The target is a bacterial DUF433 domain-containing protein, possibly a single domain of it, with the sequence: MEKISNKEDFIEYYKQVVTIDPETMSGTPVFPNSRVPIQALFDYLETESALKEFREDFPGVSKEKILEVLNLSSYLIHHAEELLNENPS

The starting binder is a nanobody of 122 residues: QVQLVESGGGVVQAGGSLRLSCAASGSISEIVRMAWYRQAPGNVRRLVAAIRGSDGSTNYEDSVRGRFTISRDNAENTVSLQMNSLKPEDTAIYYCNVQAFDSSLNVYQSSWGQGTQVTVSS

The two are predicted to dock like this:
Amino acid sequence: MEKISNKEDFIEYYKQVVTIDPETMSGTPVFPNSRVPIQALFDYLETESALKEFREDFPGVSKEKILEVLNLSSYLIHHAEELLNENPS
Amino acid sequence: QVQLVESGGGVVQAGGSLRLSCAASGSISEIVRMAWYRQAPGNVRRLVAAIRGSDGSTNYEDSVRGRFTISRDNAENTVSLQMNSLKPEDTAIYYCNVQAFDSSLNVYQSSWGQGTQVTVSS
């Protein structure tokens, strides 16, 4: 995954992967165009049959959107120090 | 919010039976799935049994098929797991999991109980 070099580009990437709307769903992060929380995927992923069961239970969430969340998660883990140290002072 | 409380765990001799129960409370409207998972020490949490909210269909891990029965209480948001012919390898912490629409938050929730220990002695 390519490094995203500034905050504005990262925010644009993030918003394509996760929807957060404080006025609806109490700001719960969800898959775009859905009422399905990102956390549901990760709760399922604690099991051997996670992806199969998640897709059966939430068929409106495409495999592509699941992969986009996993890619974002990998990016955040790989770039955590840089992201945490970008706070303006 | 959705809250889950498990009960029914304990210590039992091999060949014995236990019944686990999980009560879901709060602002629940559409139940997608109710399930039991288990986690033995040093292992990942694995699905044991699930019951689908839409049609009541059930799914079981192969190692428990024919010994365990998942059921949902007609009157309540309660899921149970009847565990018969218990074996030492069934020893684990058992977790209730509920996938349901939370009407107060207007979003689906994946909710977990705190776990109940089942120990099967040989």
């Amino acid at each position: 995954m390519e490094k995203i070099s500034n905050k504005e580009d990262f925010i644009e990437y993030y918003k394509q992967v996760v929807t957060i709307d404080p006025e609806t769903m109490s700001g719960t992060p969800v898959f775009p165009n859905s009422r399905v929380p990102i956390q549901a995927l990760f709760d399922y992923l604690e099991t051997e049959s996670a992806l199969k069961e998640f897709r059966e239970d939430f068929p409106g969430v495409s495999k592509e959107k699941i992969l986009e969340v996993l890619n974002l998660s990998s990016y955040l883990i790989h770039h955590a120090e840089e992201l945490l140290n970008e706070n303006p002072s | 919010q959705v809250q889950l409380v498990e009960s029914g765990g304990g210590v039992v001799q091999a060949g014995g039976s236990l019944r686990l129960s999980c009560a879901a409370s709060g602002s629940i409207s559409e139940i997608v799935r109710m399930a039991w998972y288990r986690q033995a020490p040093g292992n990942v949490r694995r699905l044991v049994a699930a019951i689908r909210g839409s049609d009541g269909s059930t799914n079981y891990e192969d190692s428990v098929r024919g010994r365990f029965t998942i059921s949902r209480d007609n009157a309540e948001n309660t899921v149970s797991l009847q565990m018969n012919s218990l074996k030492p390898e069934d020893t684990a912490i058992y977790y209730c999991n509920v996938q349901a629409f939370d009407s107060s938050l207007n979003v689906y929730q994946s909710s977990w109980g705190q776990g109940t220990q089942v120990t099967v002695s040989s």

The site has an acidic helical face, which includes the target's Asp43, Tyr44, Glu46, Glu53, Glu56 and Asp57, and neighbouring loops that present Met25, Val30, Arg35, Val36 and Phe58. In the starting design, the binder's Arg33 and Arg52 form salt bridges with the acidic face, while its CDR3 loop lies against the target's Met25, Arg35, Asp43 and Tyr44.

Residues are numbered sequentially along each chain, without an antibody numbering scheme. Each step edits the binder and is compared with the best design so far. All structures and outcomes here are computed predictions, and real binding may differ.

## Step 1: Val107 to Ser

Val107, in CDR3, rests against the target's Met25, Thr28 and Arg35. With Ser in its place the design is less likely to bind, by the model, and the edit is dropped. The nanobody can no longer be placed with confidence. Serine is small and polar, and probably offers too little surface to this patch.

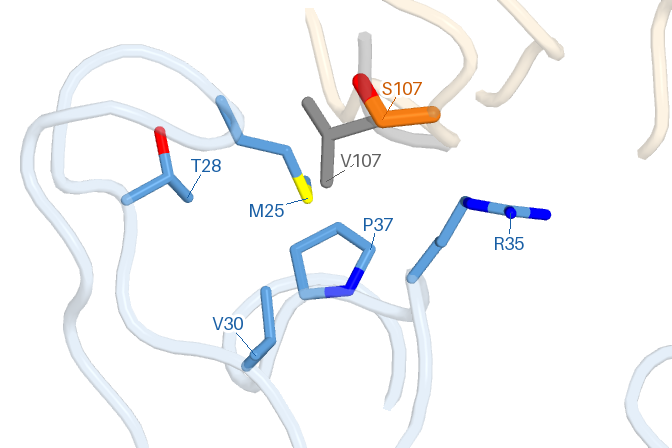
Val107 to Ser beside the target's Met25, Thr28 and Arg35, with the old side chain gray, the new one orange and target residues blue. In every panel, a dashed line is a polar contact in that particular model; the description keeps to bonds found in a majority of the models.

## Step 2: Gln99 to Trp and Val107 to Tyr

In CDR3, Gln99 touches the target's Tyr44, and Val107 meets its Met25, Thr28 and Arg35. Replacing them with Trp and Tyr is predicted to be helpful, and both edits are carried forward.

Trp99 spreads over the target's Pro37, Gln39, Ala40 and Asp43 and hydrogen-bonds to Asp43, while the binder's Ser110 loses its own bond to that residue. Tyr107 lies against the target's Met25, Val30 and Arg35. Elsewhere, the binder's Tyr37 gains a hydrogen bond to the target's Glu46, and its Gln109 reaches Met25. The broad rings plausibly cover the surface better, although this step cannot divide the credit between them.

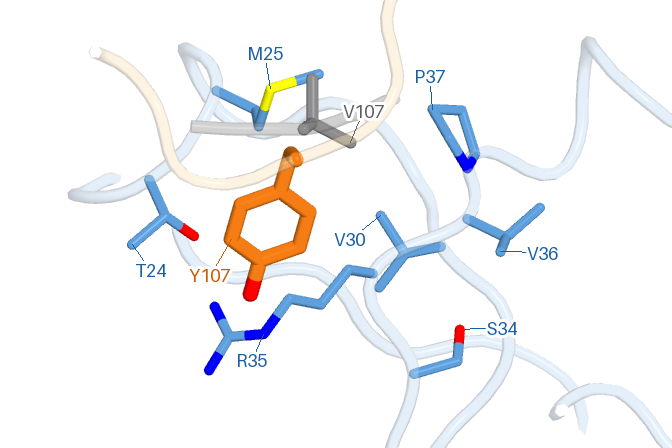
Val107 to Tyr, with the target's Thr24, Met25, Val30 and Arg35.

## Step 3: Val32 to Leu

Val32, in CDR1, contacts the target's Phe58. Lengthening it to Leu is predicted to be harmless but brings no gain, so Val stays. Leu32 touches the target's Asp57 as well as Phe58, while the binder's Asn59 loses a hydrogen bond to Glu53 and its Phe101 leaves Arg35. These changes may offset one another.

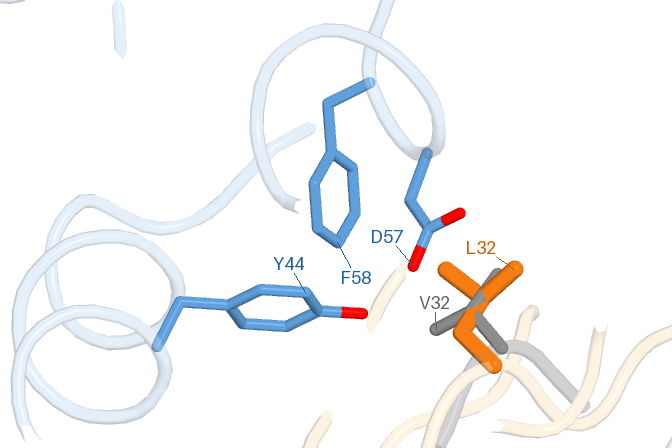
Val32 to Leu, with the target's Tyr44, Asp57 and Phe58.

## Step 4: Tyr108 to Phe

Tyr108, in CDR3, forms a hydrogen bond between its backbone and that of the target's Arg35, and sets its ring against Val36 and Phe58. The Phe variant is about as likely to bind, by the model, and is not adopted. Phe108 makes the same contacts, which suggests that the hydroxyl contributes little.

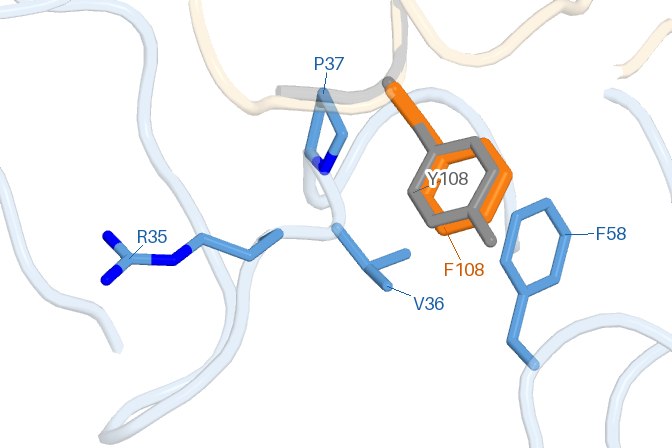
Tyr108 to Phe, with the target's Arg35, Val36, Pro37 and Phe58.

## Step 5: Asn106 to Asp

Asn106, in CDR3, lies against the target's Arg35 and hydrogen-bonds to it through the binder's backbone. Changing it to Asp makes little predicted difference, and Asn is retained.

Asp106 keeps those contacts and adds a salt bridge with Arg35. The binder's Arg33 also pairs with the target's Glu46, while its Asn59 loses the bond to Glu53. Surface salt bridges often yield little because both charges must give up some water, which may be the case here.

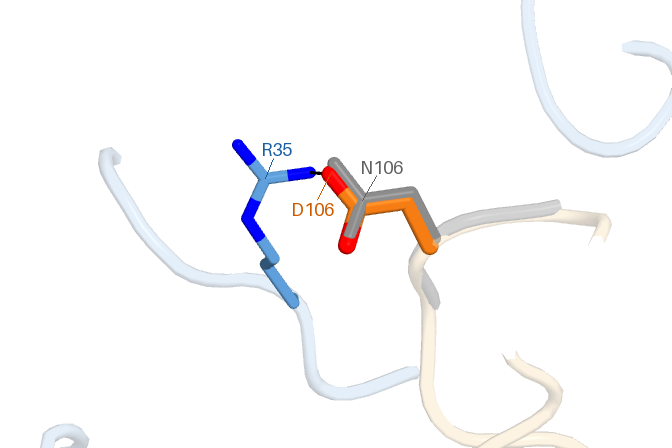
Asn106 to Asp beside the target's Arg35.

## Step 6: Asn106 to Val and Tyr108 to Phe

Both original residues hold the target's Arg35 through backbone hydrogen bonds, and Tyr108 also touches Val36 and Phe58. Together, Val106 and Phe108 are predicted to be harmful, and neither is kept.

The contacts persist, so they do not explain the loss. Because Phe108 alone appears harmless, suspicion falls on Val106 or on the combination. Asn and Asp both adopt turn conformations that β-branched valine disfavors, which is one possible reason.

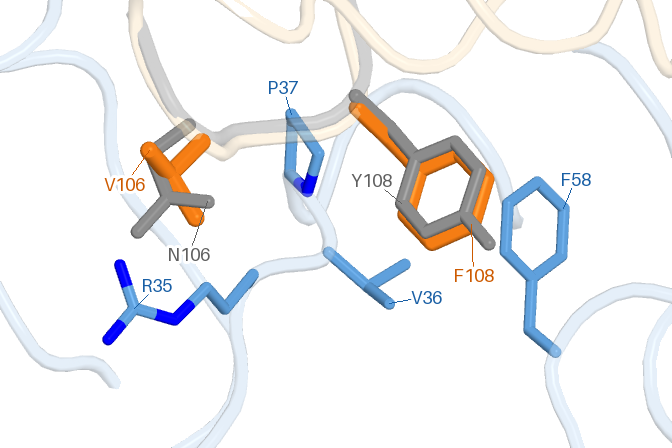
Asn106 to Val and Tyr108 to Phe, with the target's Arg35, Val36 and Phe58.

## Step 7: Arg33 to Lys and Tyr107 to Gln

Arg33, in CDR1, leans on the target's Tyr44 and hydrogen-bonds to the backbone of Asp43, while Tyr107 covers its Met25, Val30 and Arg35. By the model, the design with Lys33 and Gln107 is less likely to bind, and it is set aside.

Lys33 reproduces the arginine's contacts, but Gln107 retains only Arg35. The binder's Asn59 also loses its bond to Glu53. Uncovering the target's nonpolar Met25 and Val30 is a plausible cause, though neither edit is tested alone.

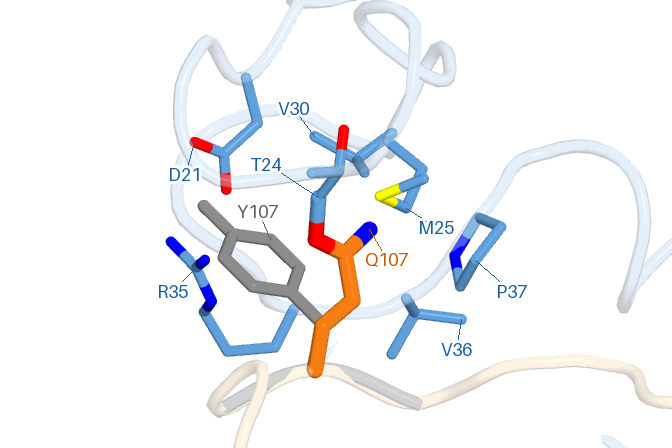
Tyr107 to Gln, with the target's Met25, Val30 and Arg35.

## Step 8: Trp99 to Ile and Gln109 to Phe

Trp99 spans the target's Pro37, Gln39, Ala40 and Asp43, and Gln109, also in CDR3, touches its Met25. Substituting Ile and Phe is predicted to be very harmful, so the pair is discarded. No reliable arrangement of the complex emerges. Isoleucine lacks both the flat ring and the hydrogen-bond donor of tryptophan, but Phe109 may share the blame.

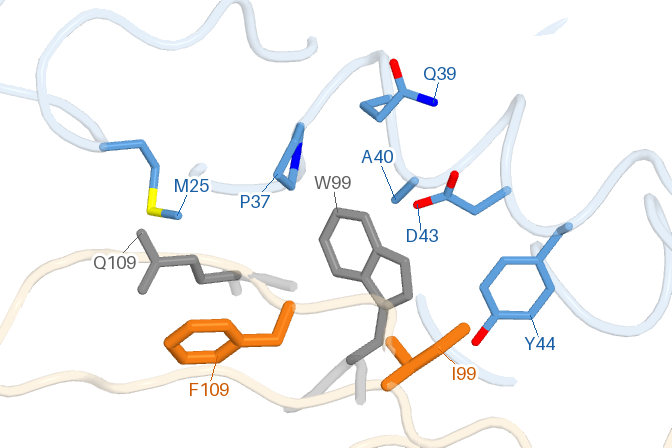
Trp99 to Ile and Gln109 to Phe, with the target's Met25, Pro37, Ala40 and Asp43.

## Step 9: Trp99 to Lys

Trp99, which covers the same target patch and hydrogen-bonds to Asp43, is now changed alone to Lys. The model makes this design far less likely to bind, and Trp stays. Again the position of the nanobody is uncertain. Lysine could in principle pair with the target's Asp43, but a thin, charged chain seems a poor substitute for a ring lying over Pro37 and Ala40.

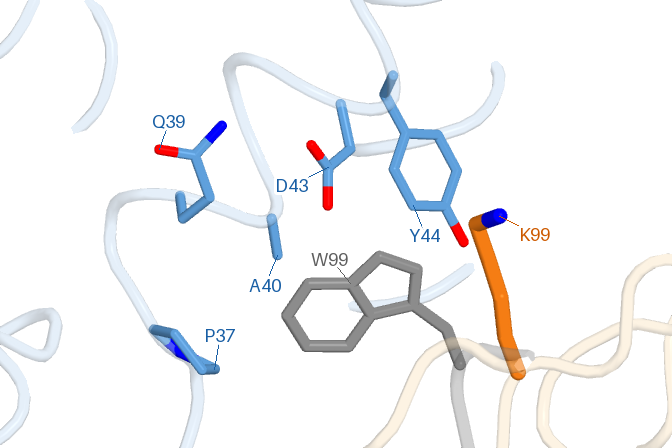
Trp99 to Lys, with the target's Pro37, Gln39, Ala40 and Asp43.

## Step 10: Glu30 to Ser

The binder's Glu30, in CDR1, has no lasting contact with the target. With Ser here the design is far more likely to bind, by the model, and it becomes the best design so far, now carrying Ser30, Trp99 and Tyr107.

Ser30 makes no persistent contact either, so direct interactions do not account for the gain. Removing a negative charge may ease repulsion from the acidic site, or serine may better suit the shape of CDR1.

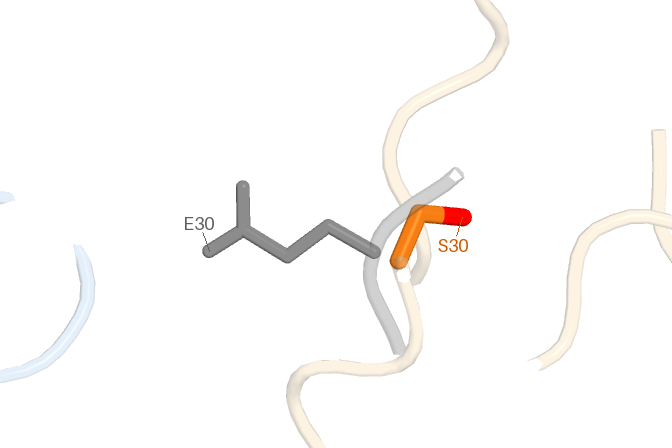
Glu30 to Ser, with no target residue near enough to be drawn.

## Step 11: Ser104 to Arg

Ser104 lies in CDR3 and does not regularly touch the target. Arg at this position is predicted to be strongly harmful and is not kept. It also stays clear of the target, leaving the contacts uninformative. A long, charged side chain might disturb the loop that presents the binder's residues 106 to 108. Adding positive charge is evidently no general recipe for this acidic site.

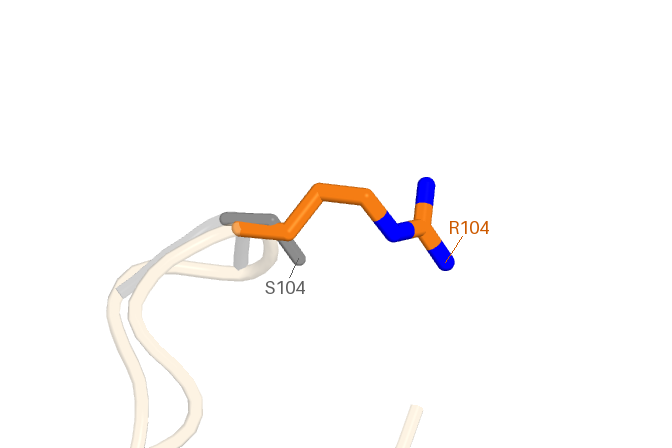
Ser104 to Arg, with no target residue within drawing range.

## Step 12: Gly53 to Ala

Gly53, in CDR2, makes no consistent contact with the target. Changing it to Ala is predicted to be harmless, without benefit, and Gly remains. Ala53 is likewise out of contact, and the loop apparently has room for the methyl group.

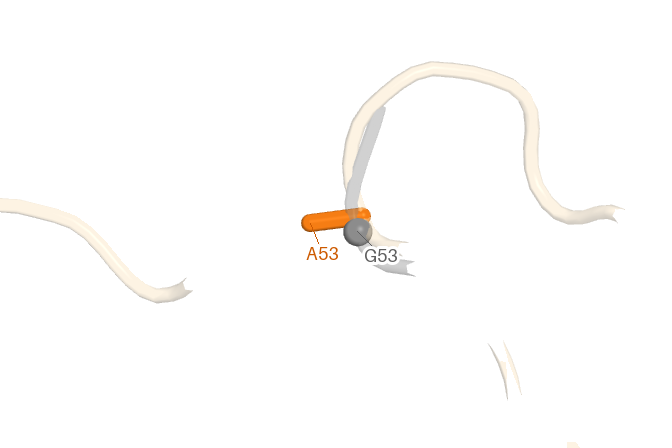
Gly53 to Ala, with no target residue close enough to show.

## Step 13: Trp99 to Gln and Tyr107 to Val

Trp99 covers the target's Pro37, Gln39, Ala40 and Asp43, and Tyr107 now touches its Thr24 as well as Met25, Val30 and Arg35. Restoring the original Gln and Val, with Ser30 still present, leaves the design much less likely to bind, by the model. The complex cannot be modelled with confidence, and both aromatic residues stay. The benefit of Ser30 appears unable to make up for losing the pair.

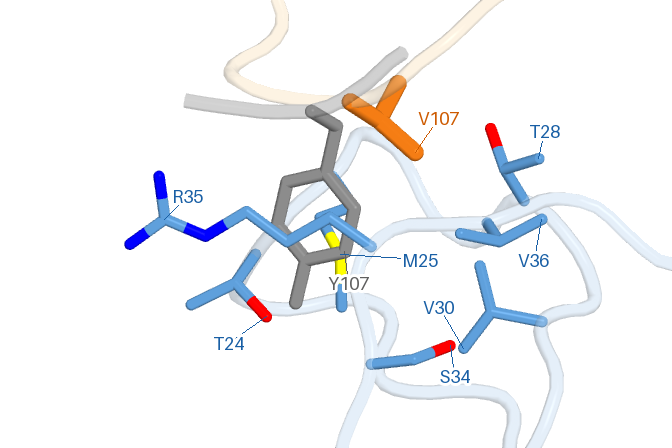
Tyr107 to Val, with the target's Thr24, Met25, Val30 and Arg35.

## Step 14: Tyr107 to Leu

Here Tyr107 alone, lying on the target's Thr24, Met25, Val30 and Arg35, is changed to Leu. The edit is predicted to be very harmful and is dropped. The model finds no dependable placement for the nanobody, so nonpolar character alone seems insufficient. A flat ring probably suits a patch formed partly by methionine and arginine, both of which interact well with aromatic faces.

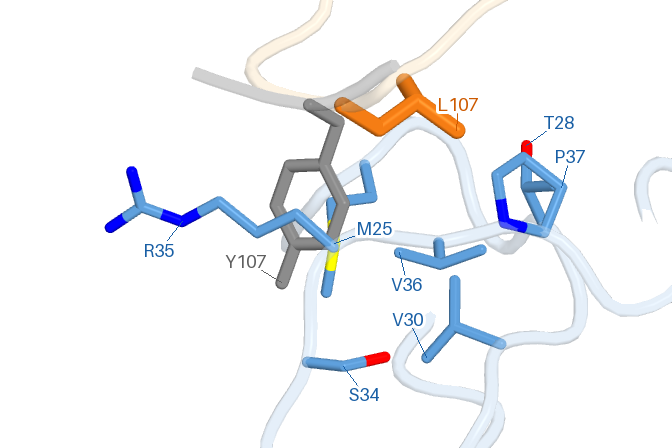
Tyr107 to Leu, with the target's Met25, Thr28, Val30 and Arg35.

## Step 15: Ser104 to Arg and Leu105 to Ile

Neither Ser104 nor its CDR3 neighbour Leu105 stays in contact with the target. With Arg104 and Ile105 the design is less likely to bind, by the model, and neither edit is adopted. Ile105 reaches the target's Met25, while Arg104 remains apart. The loss is smaller than with Arg104 alone, so the new contact may offset part of the arginine's cost.

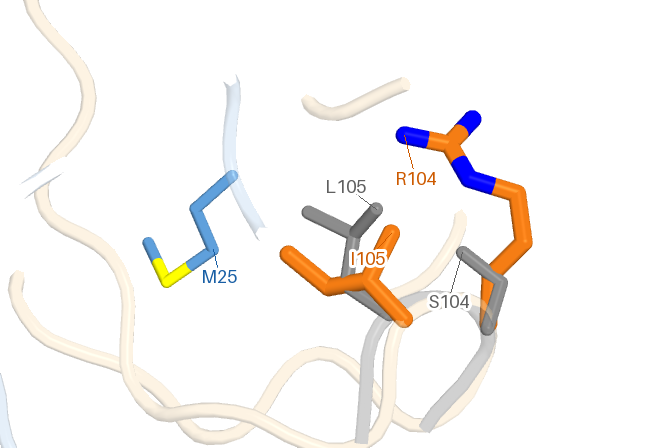
Ser104 to Arg and Leu105 to Ile, with the target's Met25.

## Step 16: Ala100 to Tyr and Leu105 to Ile

Ala100 and Leu105, both in CDR3, lack regular contacts with the target. Replacing them with Tyr and Ile is predicted to be harmless but no better, so the best design so far stands.

Ile105 again touches the target's Met25, whereas Tyr100 finds no partner. The target's Glu46 loses its contacts with the binder's Tyr37 and instead hydrogen-bonds to the backbone of the binder's Leu47. The contacts seem to be rearranged without a net gain.

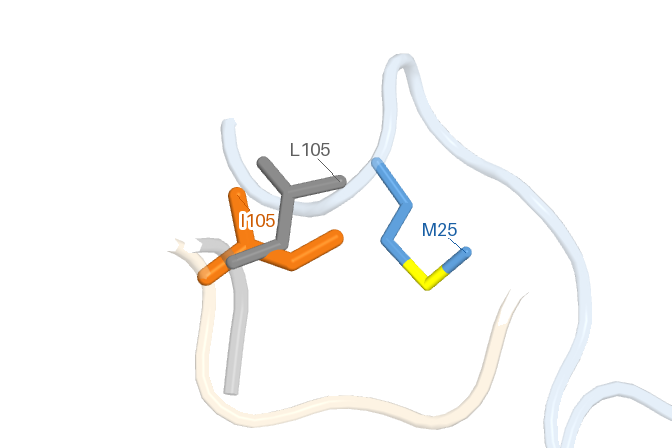
Leu105 to Ile beside the target's Met25.

## Step 17: Trp99 to Ile

Trp99, which lies across the target's Pro37, Gln39, Ala40 and Asp43 and hydrogen-bonds to Asp43, is changed to Ile with no accompanying edit. The predicted harm is large, and Trp is retained.

Ile99 touches the target's Ala40, Asp43 and Tyr44, but misses Pro37 and Gln39 and cannot donate the hydrogen bond. The binder's Ser110 bonds to Asp43 instead, its Tyr37 moves from Glu46 to the backbone of Asp43, and its Leu47 backbone takes up Glu46. These substitutes apparently cannot replace the reach of the indole ring. Ile99 could therefore suffice to explain the loss in step 8.

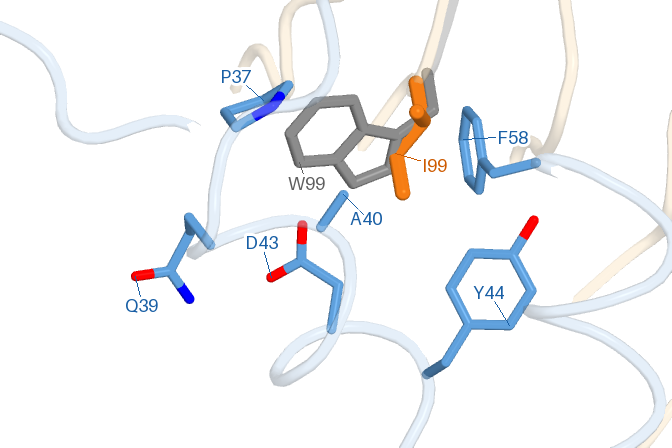
Trp99 to Ile, with the target's Pro37, Gln39, Ala40, Asp43 and Tyr44.

## The final design

The best design overall comes from step 10 and carries Glu30 to Ser, Gln99 to Trp and Val107 to Tyr. By the model, it is far more likely to bind than the starting nanobody, and its interface is predicted with confidence.

Its sequence is: QVQLVESGGGVVQAGGSLRLSCAASGSISSIVRMAWYRQAPGNVRRLVAAIRGSDGSTNYEDSVRGRFTISRDNAENTVSLQMNSLKPEDTAIYYCNVWAFDSSLNYYQSSWGQGTQVTVSS

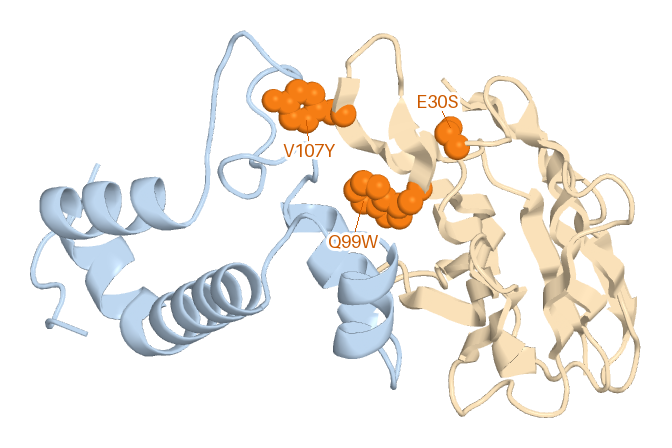
The whole final complex, with the target pale blue, the binder pale orange and the side chains that differ from the start as orange spheres.

## What the target wants from a binder

The predictions favor large aromatic side chains at two CDR3 positions. Trp99 covers the target's Pro37, Gln39 and Ala40 and hydrogen-bonds to Asp43, while Tyr107 covers its Thr24, Met25, Val30 and Arg35. Beside them, the binder's residues 106 and 108 hold Arg35 through backbone hydrogen bonds. Asn or Asp suits position 106, and Tyr or Phe suits position 108, against the target's Val36 and Phe58. Val or Leu at position 32 also meets Phe58.

On the acidic face, the modelled interface keeps polar and basic partners. The binder's Arg33 meets Asp43 and Tyr44, Tyr37 bonds to Glu46, Arg52 pairs with Glu56 and Asp57, Asn59 bonds to Glu53, and Arg65 pairs with Glu48. None of these is edited alone, so their individual worth is unknown.

Outside the direct contacts, the predictions strongly favor Ser over Glu at binder position 30. They disfavor Ile or Lys at 99, Leu or Ser at 107, Arg at 104 and probably Val at 106, and they give little reward for an extra salt bridge or peripheral contact.